Scientist: The starting design is a nanobody against a gamma-glutamylcyclotransferase family protein from Herbaspirillum.

Target: MPKVFVYGSLKRGQSNAFMMEGAQFVAPARSVQCWRLVALPHYPALVREEGPCRITGEVWEVPETMMAELDRFEEVPVLYTRQEIEVELEGQEGRTADRLLMAHAYFMPTVLAAAGRELREGRWPA

Starting nanobody: QWQLVESGGGLVQAGGSLRLSCTASGFTFSELVLGWYRQTAGNEREWVALILPDGETNYADSVKGRFTISRDNAKNTVYLQMNSLKPEDTAVYYCTALDYDPEYRRPRLYWGQGTPVTVSS

The predicted pose of the binder on its target:
Amino acid sequence: MPKVFVYGSLKRGQSNAFMMEGAQFVAPARSVQCWRLVALPHYPALVREEGPCRITGEVWEVPETMMAELDRFEEVPVLYTRQEIEVELEGQEGRTADRLLMAHAYFMPTVLAAAGRELREGRWPA
Amino acid sequence: QWQLVESGGGLVQAGGSLRLSCTASGFTFSELVLGWYRQTAGNEREWVALILPDGETNYADSVKGRFTISRDNAKNTVYLQMNSLKPEDTAVYYCTALDYDPEYRRPRLYWGQGTPVTVSS
């Protein structure tokens, strides 16, 4: 079952959390790599560039049929693209290697995200 | 009830120029990120140029130095000036606007109907 790393409006308690009905919440997580995260007026965008820190989010297990729905919601491939990234689950005990997994994440092309304000702490909302 | 309406396409000889226009309605135009994409037959749409609300511009490498995007907020219009046209610039050109859709609580990229450009050798 695919895993998705969500960092924006799909997170629990955020405006589009309802889109995750039917998926299974796994854990809070952070990206292993530091990425550039920006805030636009009502939503964040992850950019495929090195950033100042790791990105805070959540990992969910998502049915394959629901992956297609999320891709449509994110207007893949034009508005966002989907890429697997390494993430570390939080709130787990044990060795770091046992908390690492690959999850799909949504990235906005740099040119479309250019109006955004950088979130230097890697967290939305800030 | 938004609209994006392109005009200015047509047939032109290689080395020639065209100016595309796109008039937007149903948006707060000054807040939009505006752009142009193009599509050749059998291929995906490819980004060409983008202009931000503050006037900053970005271009695909294939068009840098030949194409210029500009906006006129008073006329709700974005332009693409295309100079030194090549046969590989032949495509349907689409005006785009990036805005927040409050009904669905997400960003949305809005598309015009497209205007064909043919560059003959």
């Amino acid at each position: 079952m695919p895993k998705v790393f969500v960092y924006g409006s799909l997170k629990r308690g955020q405006s589009n959390a309802f889109m995750m009905e039917g998926a299974q919440f796994v854990a809070p997580a952070r990206s292993v790599q530091c990425w550039r995260l920006v805030a636009l007026p009502h939503y964040p965008a992850l950019v495929r560039e090195e950033g100042p820190c790791r990105i805070t989010g959540e990992v969910w297990e998502v049915p394959e049929t629901m992956m297609a729905e999320l891709d449509r919601f994110e207007e893949v491939p034009v508005l966002y693209t989907r890429q697997e990234i390494e993430v570390e689950l939080e709130g787990q005990e044990g060795r770091t290697a046992d908390r690492l997994l690959m999850a799909h994440a949504y990235f906005m092309p740099t040119v479309l995200a250019a109006a955004g304000r950088e979130l230097r702490e890697g967290r939305w909302p800030a | 009830q938004w609209q994006l309406v392109e005009s200015g396409g047509g047939l032109v000889q290689a080395g020639g120029s065209l100016r595309l226009s796109c008039t937007a309605s149903g948006f707060t135009f000054s807040e939009l990120v505006l752009g142009w994409y193009r599509q050749t037959a059998g291929n995906e749409r490819e980004w060409v140029a983008l202009i931000l609300p503050d006037g900053e511009t970005n271009y695909a490498d294939s068009v840098k130095g030949r194409f210029t995007i500009s906006r006129d907020n008073a006329k709700n219009t974005v332009y693409l000036q295309m100079n030194s046209l090549k046969p590989e610039d032949t495509a349907v050109y689409y005006c785009t606007a990036l805005d927040y859709d409050p009904e669905y609580r997400r960003p949305r990229l809005y598309w015009g109907q497209g205007t064909p450009v043919t560059v003959s050798s």

Residues are numbered sequentially along each chain, not by an antibody scheme. How does the binder sit?

Colleague: None of these binders has been made or tested, so every structure and outcome here is computed. CDR3 supplies much of the interface. Its Tyr100 rests against the target's His42 and Tyr43, and its Pro107 against target Tyr43 and Leu79. Binder Arg105 hydrogen-bonds to target Ser15 and Asn16, while binder Arg106 and the backbone of Leu109 engage target Glu75. From the framework and CDR2, Trp47 and Leu50 meet target Val111, Leu52 meets target Ala115, and Trp111 lies against target Val78.

Scientist: What do methionine in place of Tyr104 and arginine in place of Pro107, together in CDR3, do to the strength of the complex?

Colleague: They are predicted to weaken it, so the starting design remains the running best. Tyr104 only grazes target Asn16 and Phe73, whereas Pro107 sits against target Tyr43 and Leu79. The mutant has no reliable modelled pose. Putting a charge against those largely nonpolar side chains may be costly, but this pair cannot tell us which substitution is responsible.

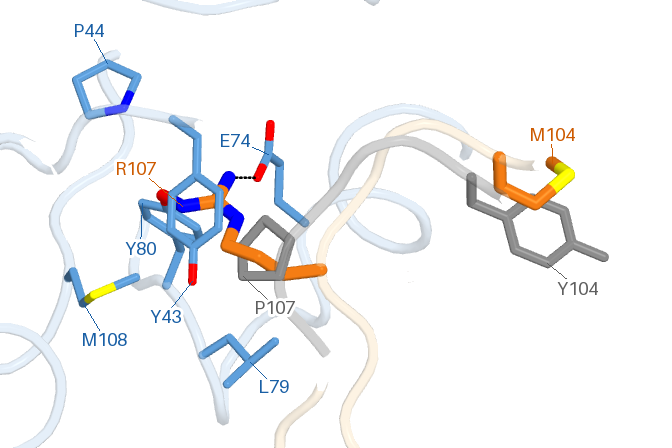
Methionine in place of Tyr104 and arginine in place of Pro107, with old side chains gray, new ones orange, and target residues including Tyr43, Leu79 and Tyr80 blue. Only one of the repeated predictions is pictured each time, with dashes for its possible hydrogen bonds; the discussion ignores those that don't recur across predictions.

Scientist: Does leucine in place of Asn58 strengthen or weaken the complex?

Colleague: It strengthens the modelled complex and is carried forward. Asn58, in CDR2, has no lasting contact with the target, but leucine reaches Val111 on a target helix. It probably extends the hydrophobic patch that binder Trp47 and Leu50 already form around that valine.

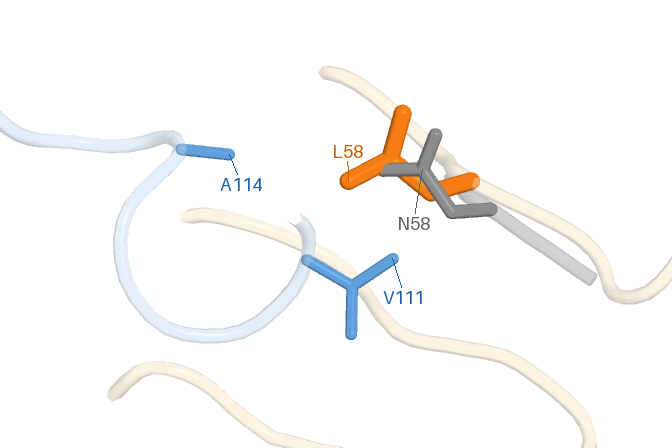
Leucine in place of Asn58, with target Val111 and Ala114.

Scientist: Characterise the effect of leucine in place of Tyr104 on binding.

Colleague: Neutral: predicted binding is about the same, and the running best keeps tyrosine. The tyrosine brushes target Asn16 and Phe73, and leucine brushes just Asn16. Neither the ring nor its hydroxyl seems to contribute much.

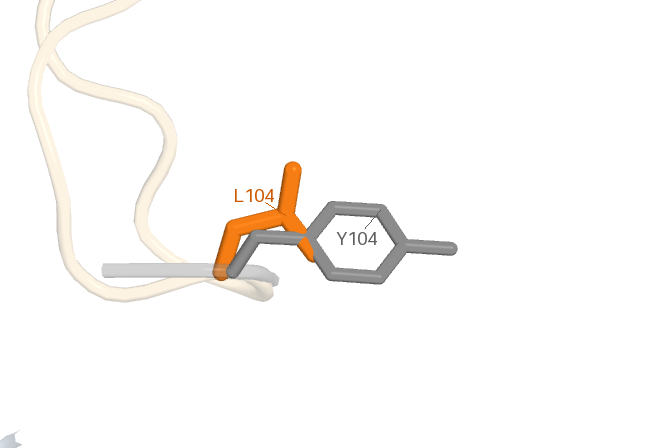
Leucine in place of Tyr104, with no target residue near enough to be drawn.

Scientist: Verdict on phenylalanine in place of Leu52?

Colleague: Strongly detrimental in the prediction, so leucine stays. In the running best, this CDR2 residue lies against Ala114 on the target helix. With phenylalanine, the binder cannot be placed with confidence. Alanine lets a partner come close to the backbone, and there may be no room there for a rigid ring.

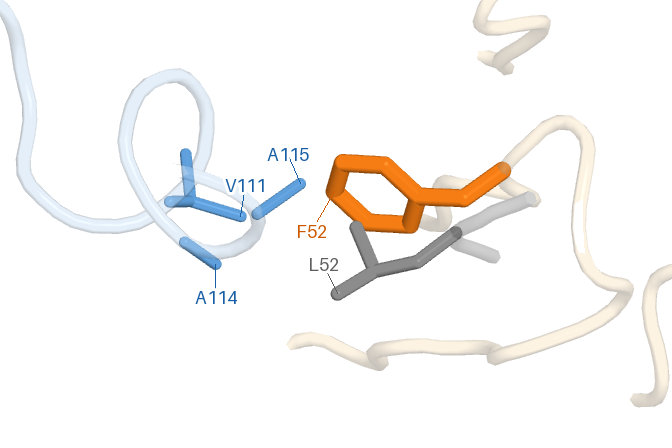
Phenylalanine in place of Leu52, with target Val111, Ala114 and Ala115.

Scientist: Hypothetically, would lysine in place of Arg106 make this binder worse at binding the target or better?

Colleague: Far better, as computed, and this mutant becomes the running best. The CDR3 arginine leans on target Phe73 and Glu75 and forms a salt bridge with the glutamate. Lysine keeps the bridge and the Phe73 packing, gives up the packing against Glu75, and adds a hydrogen bond to the Phe73 backbone. Its compact charged tip may serve both polar partners more easily than arginine's broad, flat one.

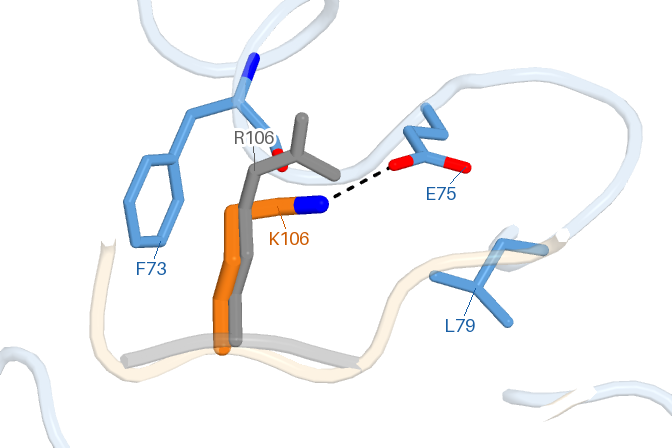
Lysine in place of Arg106, with target Phe73, Glu75 and Leu79.

Scientist: Imagine a version that differs from the running best only by arginine in place of Pro107. How would its affinity compare?

Colleague: Its predicted affinity is much lower, so proline stays. Proline fits against target Tyr43 and Leu79, while the mutant finds no dependable pose. This time the substitution stands alone, so it is harmful without methionine at binder position 104. Proline likely provides both a compact nonpolar surface and a constraint on the shape of CDR3, and arginine offers neither.

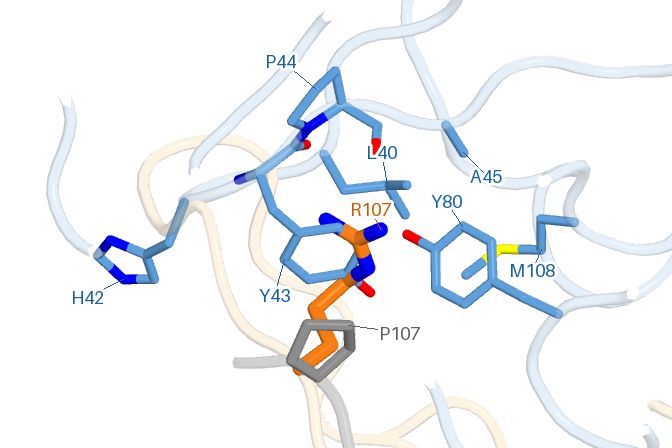
Arginine in place of Pro107, laid onto the earlier design's pose, with target residues including His42, Tyr43 and Tyr80.

Scientist: What does threonine in place of Arg105 do to the strength of the complex?

Colleague: It greatly weakens the predicted complex and is dropped. Arg105, in CDR3, lies along target Ser15 and hydrogen-bonds to that residue's backbone, while its own backbone bonds to target Asn16. The mutant's placement is uncertain. A short, branched side chain may be unable to reach along this target loop.

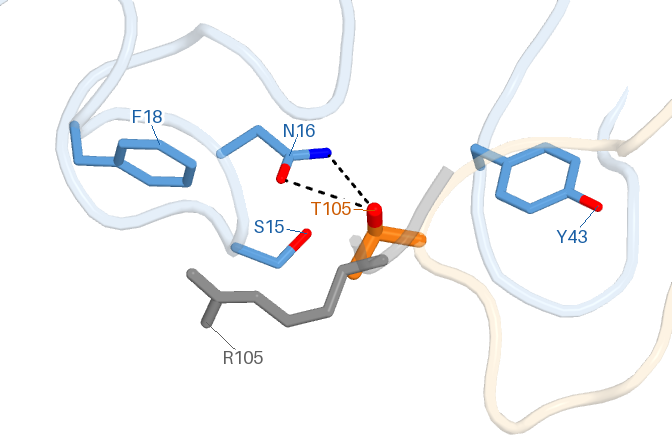
Threonine in place of Arg105, with target Ser15, Asn16, Phe18 and Tyr43.

Scientist: Does glycine in place of Leu98 strengthen or weaken the complex?

Colleague: It is expected to weaken it severely, and leucine is retained. Leu98, early in CDR3, makes a hydrophobic contact with target Leu112. No trustworthy pose emerges with glycine, which removes that side chain and may also loosen the loop.

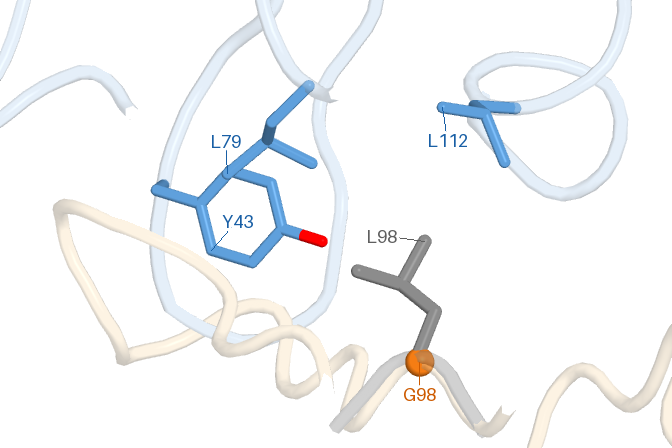
Glycine in place of Leu98, laid onto the earlier design's pose, with target Tyr43, Leu79 and Leu112.

Scientist: Characterise the effect of tyrosine in place of Arg105.

Colleague: Very unfavourable: predicted binding suffers badly, so arginine stays. Tyrosine still touches target Ser15 and keeps the backbone bond to target Asn16, but the hydrogen bond to the Ser15 backbone disappears. Simply covering this polar loop appears to be insufficient.

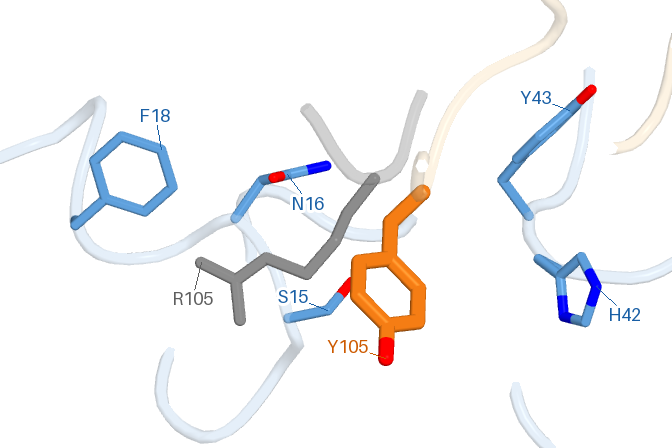
Tyrosine in place of Arg105, with target residues including Ser15, Asn16 and Phe18.

Scientist: Verdict on glycine in place of Tyr104?

Colleague: Highly detrimental to computed binding, and it is not kept. Tyrosine only skims target Asn16 and Phe73, yet the mutant has no convincing pose, so contacts don't explain the loss. Since leucine is tolerated here, glycine may make CDR3 too flexible to present the neighbouring residues well.

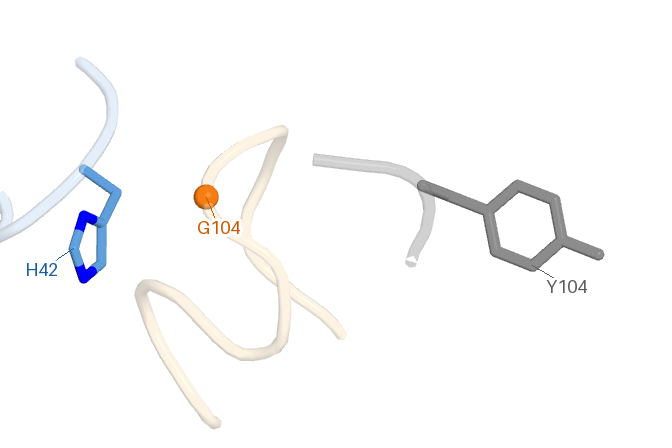
Glycine in place of Tyr104, laid onto the earlier design's pose, with target His42.

Scientist: Would phenylalanine in place of Leu52 make binding worse or better now that the binder carries Lys106?

Colleague: Far worse again, by prediction, and the running best is unchanged. Leucine here nestles against target Ala114 and Ala115, and the mutant once more lacks a reliable pose. The improvement in CDR3 apparently cannot offset what may be crowding at CDR2.

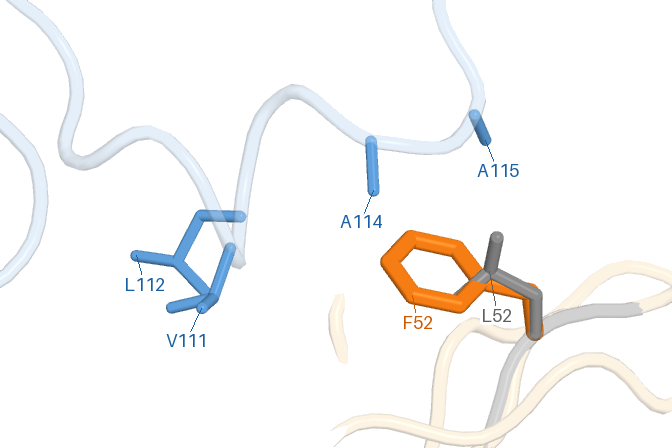
Phenylalanine in place of Leu52, laid onto the earlier design's pose, with target Val111, Leu112, Ala114 and Ala115.

Scientist: Imagine the running best with only glutamate in place of Arg105. How would its affinity compare?

Colleague: Its expected affinity is lower, though the drop is smaller than with threonine or tyrosine. Arginine stays. Like tyrosine, glutamate keeps the packing against target Ser15 and the backbone bond to target Asn16, but loses the bond to the Ser15 backbone. That supports a role for arginine as a long hydrogen-bond donor, although the contacts don't show why glutamate costs less.

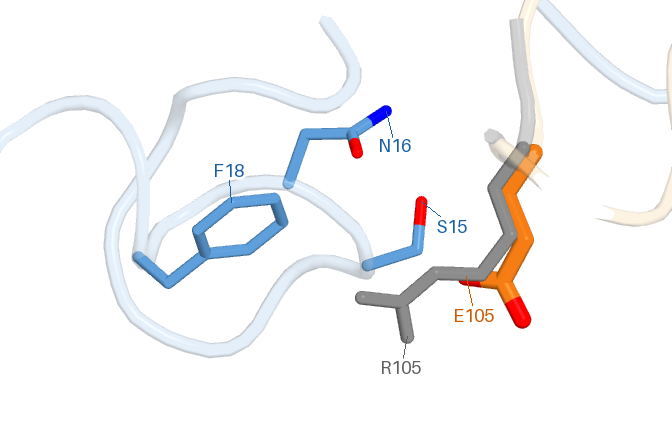
Glutamate in place of Arg105, with target Ser15, Asn16 and Phe18.

Scientist: What does threonine in place of Tyr100 do to the strength of the complex?

Colleague: It weakens the modelled complex sharply, so tyrosine remains. This CDR3 ring rests against target His42 and Tyr43, and without it the binder's position is uncertain. Threonine is probably too small to cover those aromatic side chains.

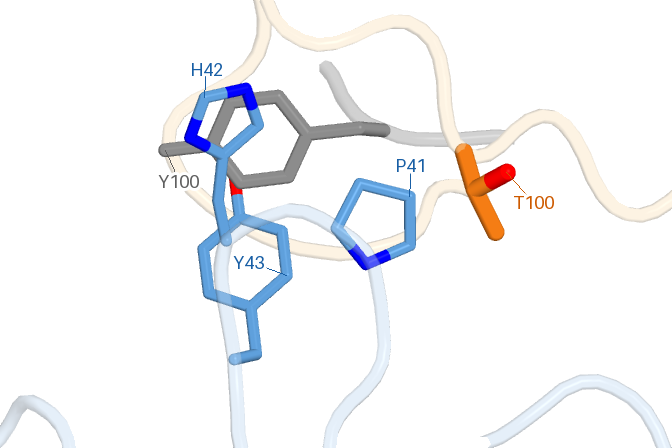
Threonine in place of Tyr100, with target Pro41, His42 and Tyr43.

Scientist: Do valine in place of Leu50 and leucine in place of Tyr104 together strengthen or weaken the complex?

Colleague: They are predicted to strengthen it, and both join the running best. In CDR2, Leu50 touches target Val111 and Leu112, whereas valine touches only Val111. Leu104 grazes target Asn16 and Phe73 much as tyrosine does. No added contact explains the gain. Leu104 alone is neutral in an earlier design, which hints that the smaller valine eases the fit against the helix, but no mutant isolates valine, so the credit belongs to the pair.

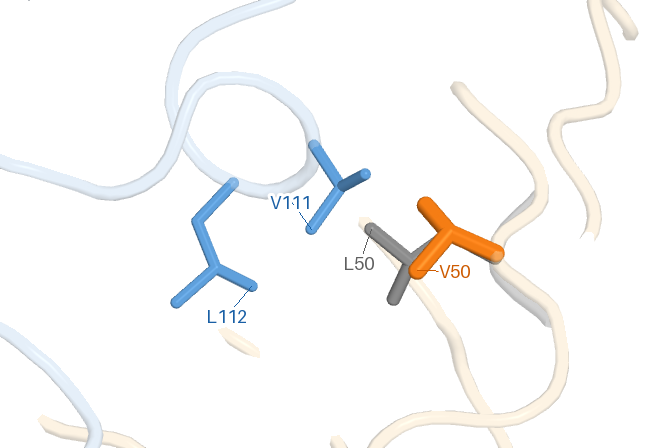
Valine in place of Leu50, with target Val111 and Leu112.

Scientist: Characterise the effect of tyrosine in place of Leu98.

Colleague: Very unfavourable: computed binding falls steeply, and leucine stays. Tyrosine preserves leucine's contact with target Leu112, reaches target Leu79 and Met108, and hydrogen-bonds to target Tyr43. Elsewhere, binder Lys106 gains packing against target Glu75, but the backbone of binder Leu109 loses its hydrogen bond to that glutamate. The larger ring may push CDR3 out of position, so added contacts need not mean a better fit.

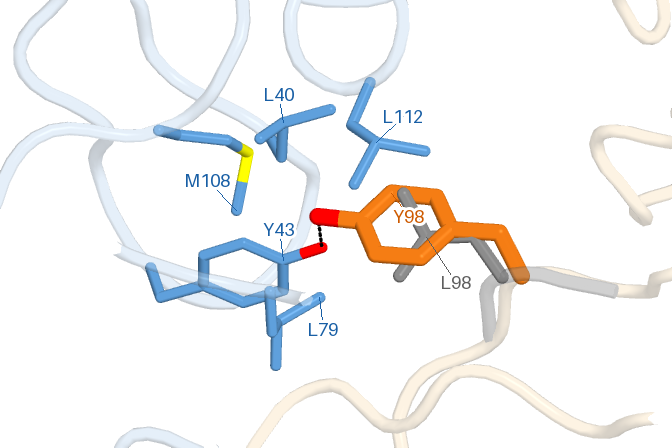
Tyrosine in place of Leu98, with target residues including Tyr43, Leu79, Met108 and Leu112.

Scientist: Verdict on phenylalanine in place of Leu104?

Colleague: Neutral in the prediction, so leucine is kept. Both side chains make only glancing contact with target Asn16 and Phe73. Binder Pro107 picks up a contact with target Tyr80, without evident benefit.

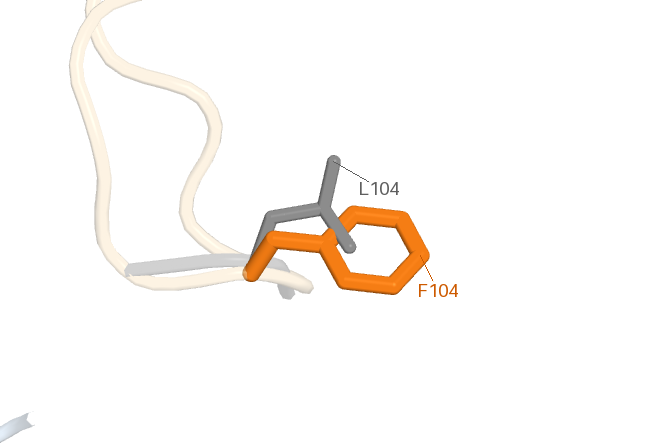
Phenylalanine in place of Leu104, with no target residue near enough to be drawn.

Scientist: Which design comes out best overall?

Colleague: The one carrying Val50, Leu58, Leu104 and Lys106. It is predicted to bind far better than the starting design, and its interface is modelled with confidence.

Final nanobody: QWQLVESGGGLVQAGGSLRLSCTASGFTFSELVLGWYRQTAGNEREWVAVILPDGETLYADSVKGRFTISRDNAKNTVYLQMNSLKPEDTAVYYCTALDYDPELRKPRLYWGQGTPVTVSS

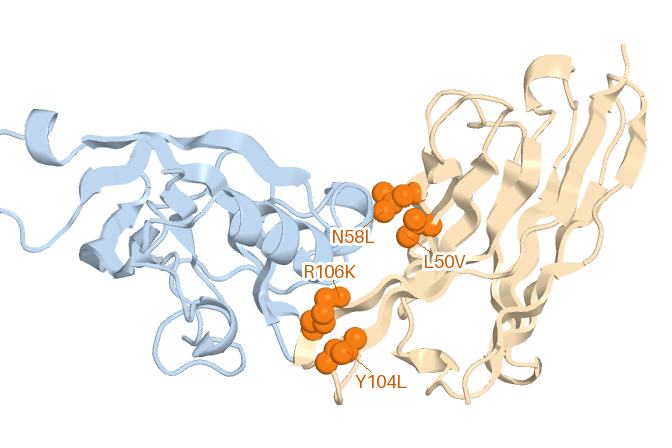
The whole final complex, with the target pale blue, the binder pale orange, and side chains that differ from the start as orange spheres.

Scientist: What does this target want from a binder?

Colleague: The predictions favour closely fitted hydrophobic side chains along the target's stretch from Val111 to Ala115. Binder Trp47, Val50 and Leu58 gather around target Val111, binder Leu98 meets target Leu112, and binder Leu52 covers the alanines. Target Val78 takes the binder's Tyr37, Leu109 and Trp111. Around target Tyr43, they favour the binder's aromatic Tyr100 and compact Pro107.

The polar contacts are selective. The predictions prefer arginine at binder position 105 for the target's Ser15 backbone, but lysine at 106 for target Glu75 and the Phe73 backbone, with binder Leu109 keeping its backbone bond to that glutamate. Binder position 104 accepts leucine, tyrosine or phenylalanine.

On the binder, they argue against glycine at 98 or 104, bulky rings at 52 or 98, shrinking Tyr100 to threonine, arginine at 107, and trading Arg105 for threonine, tyrosine or glutamate.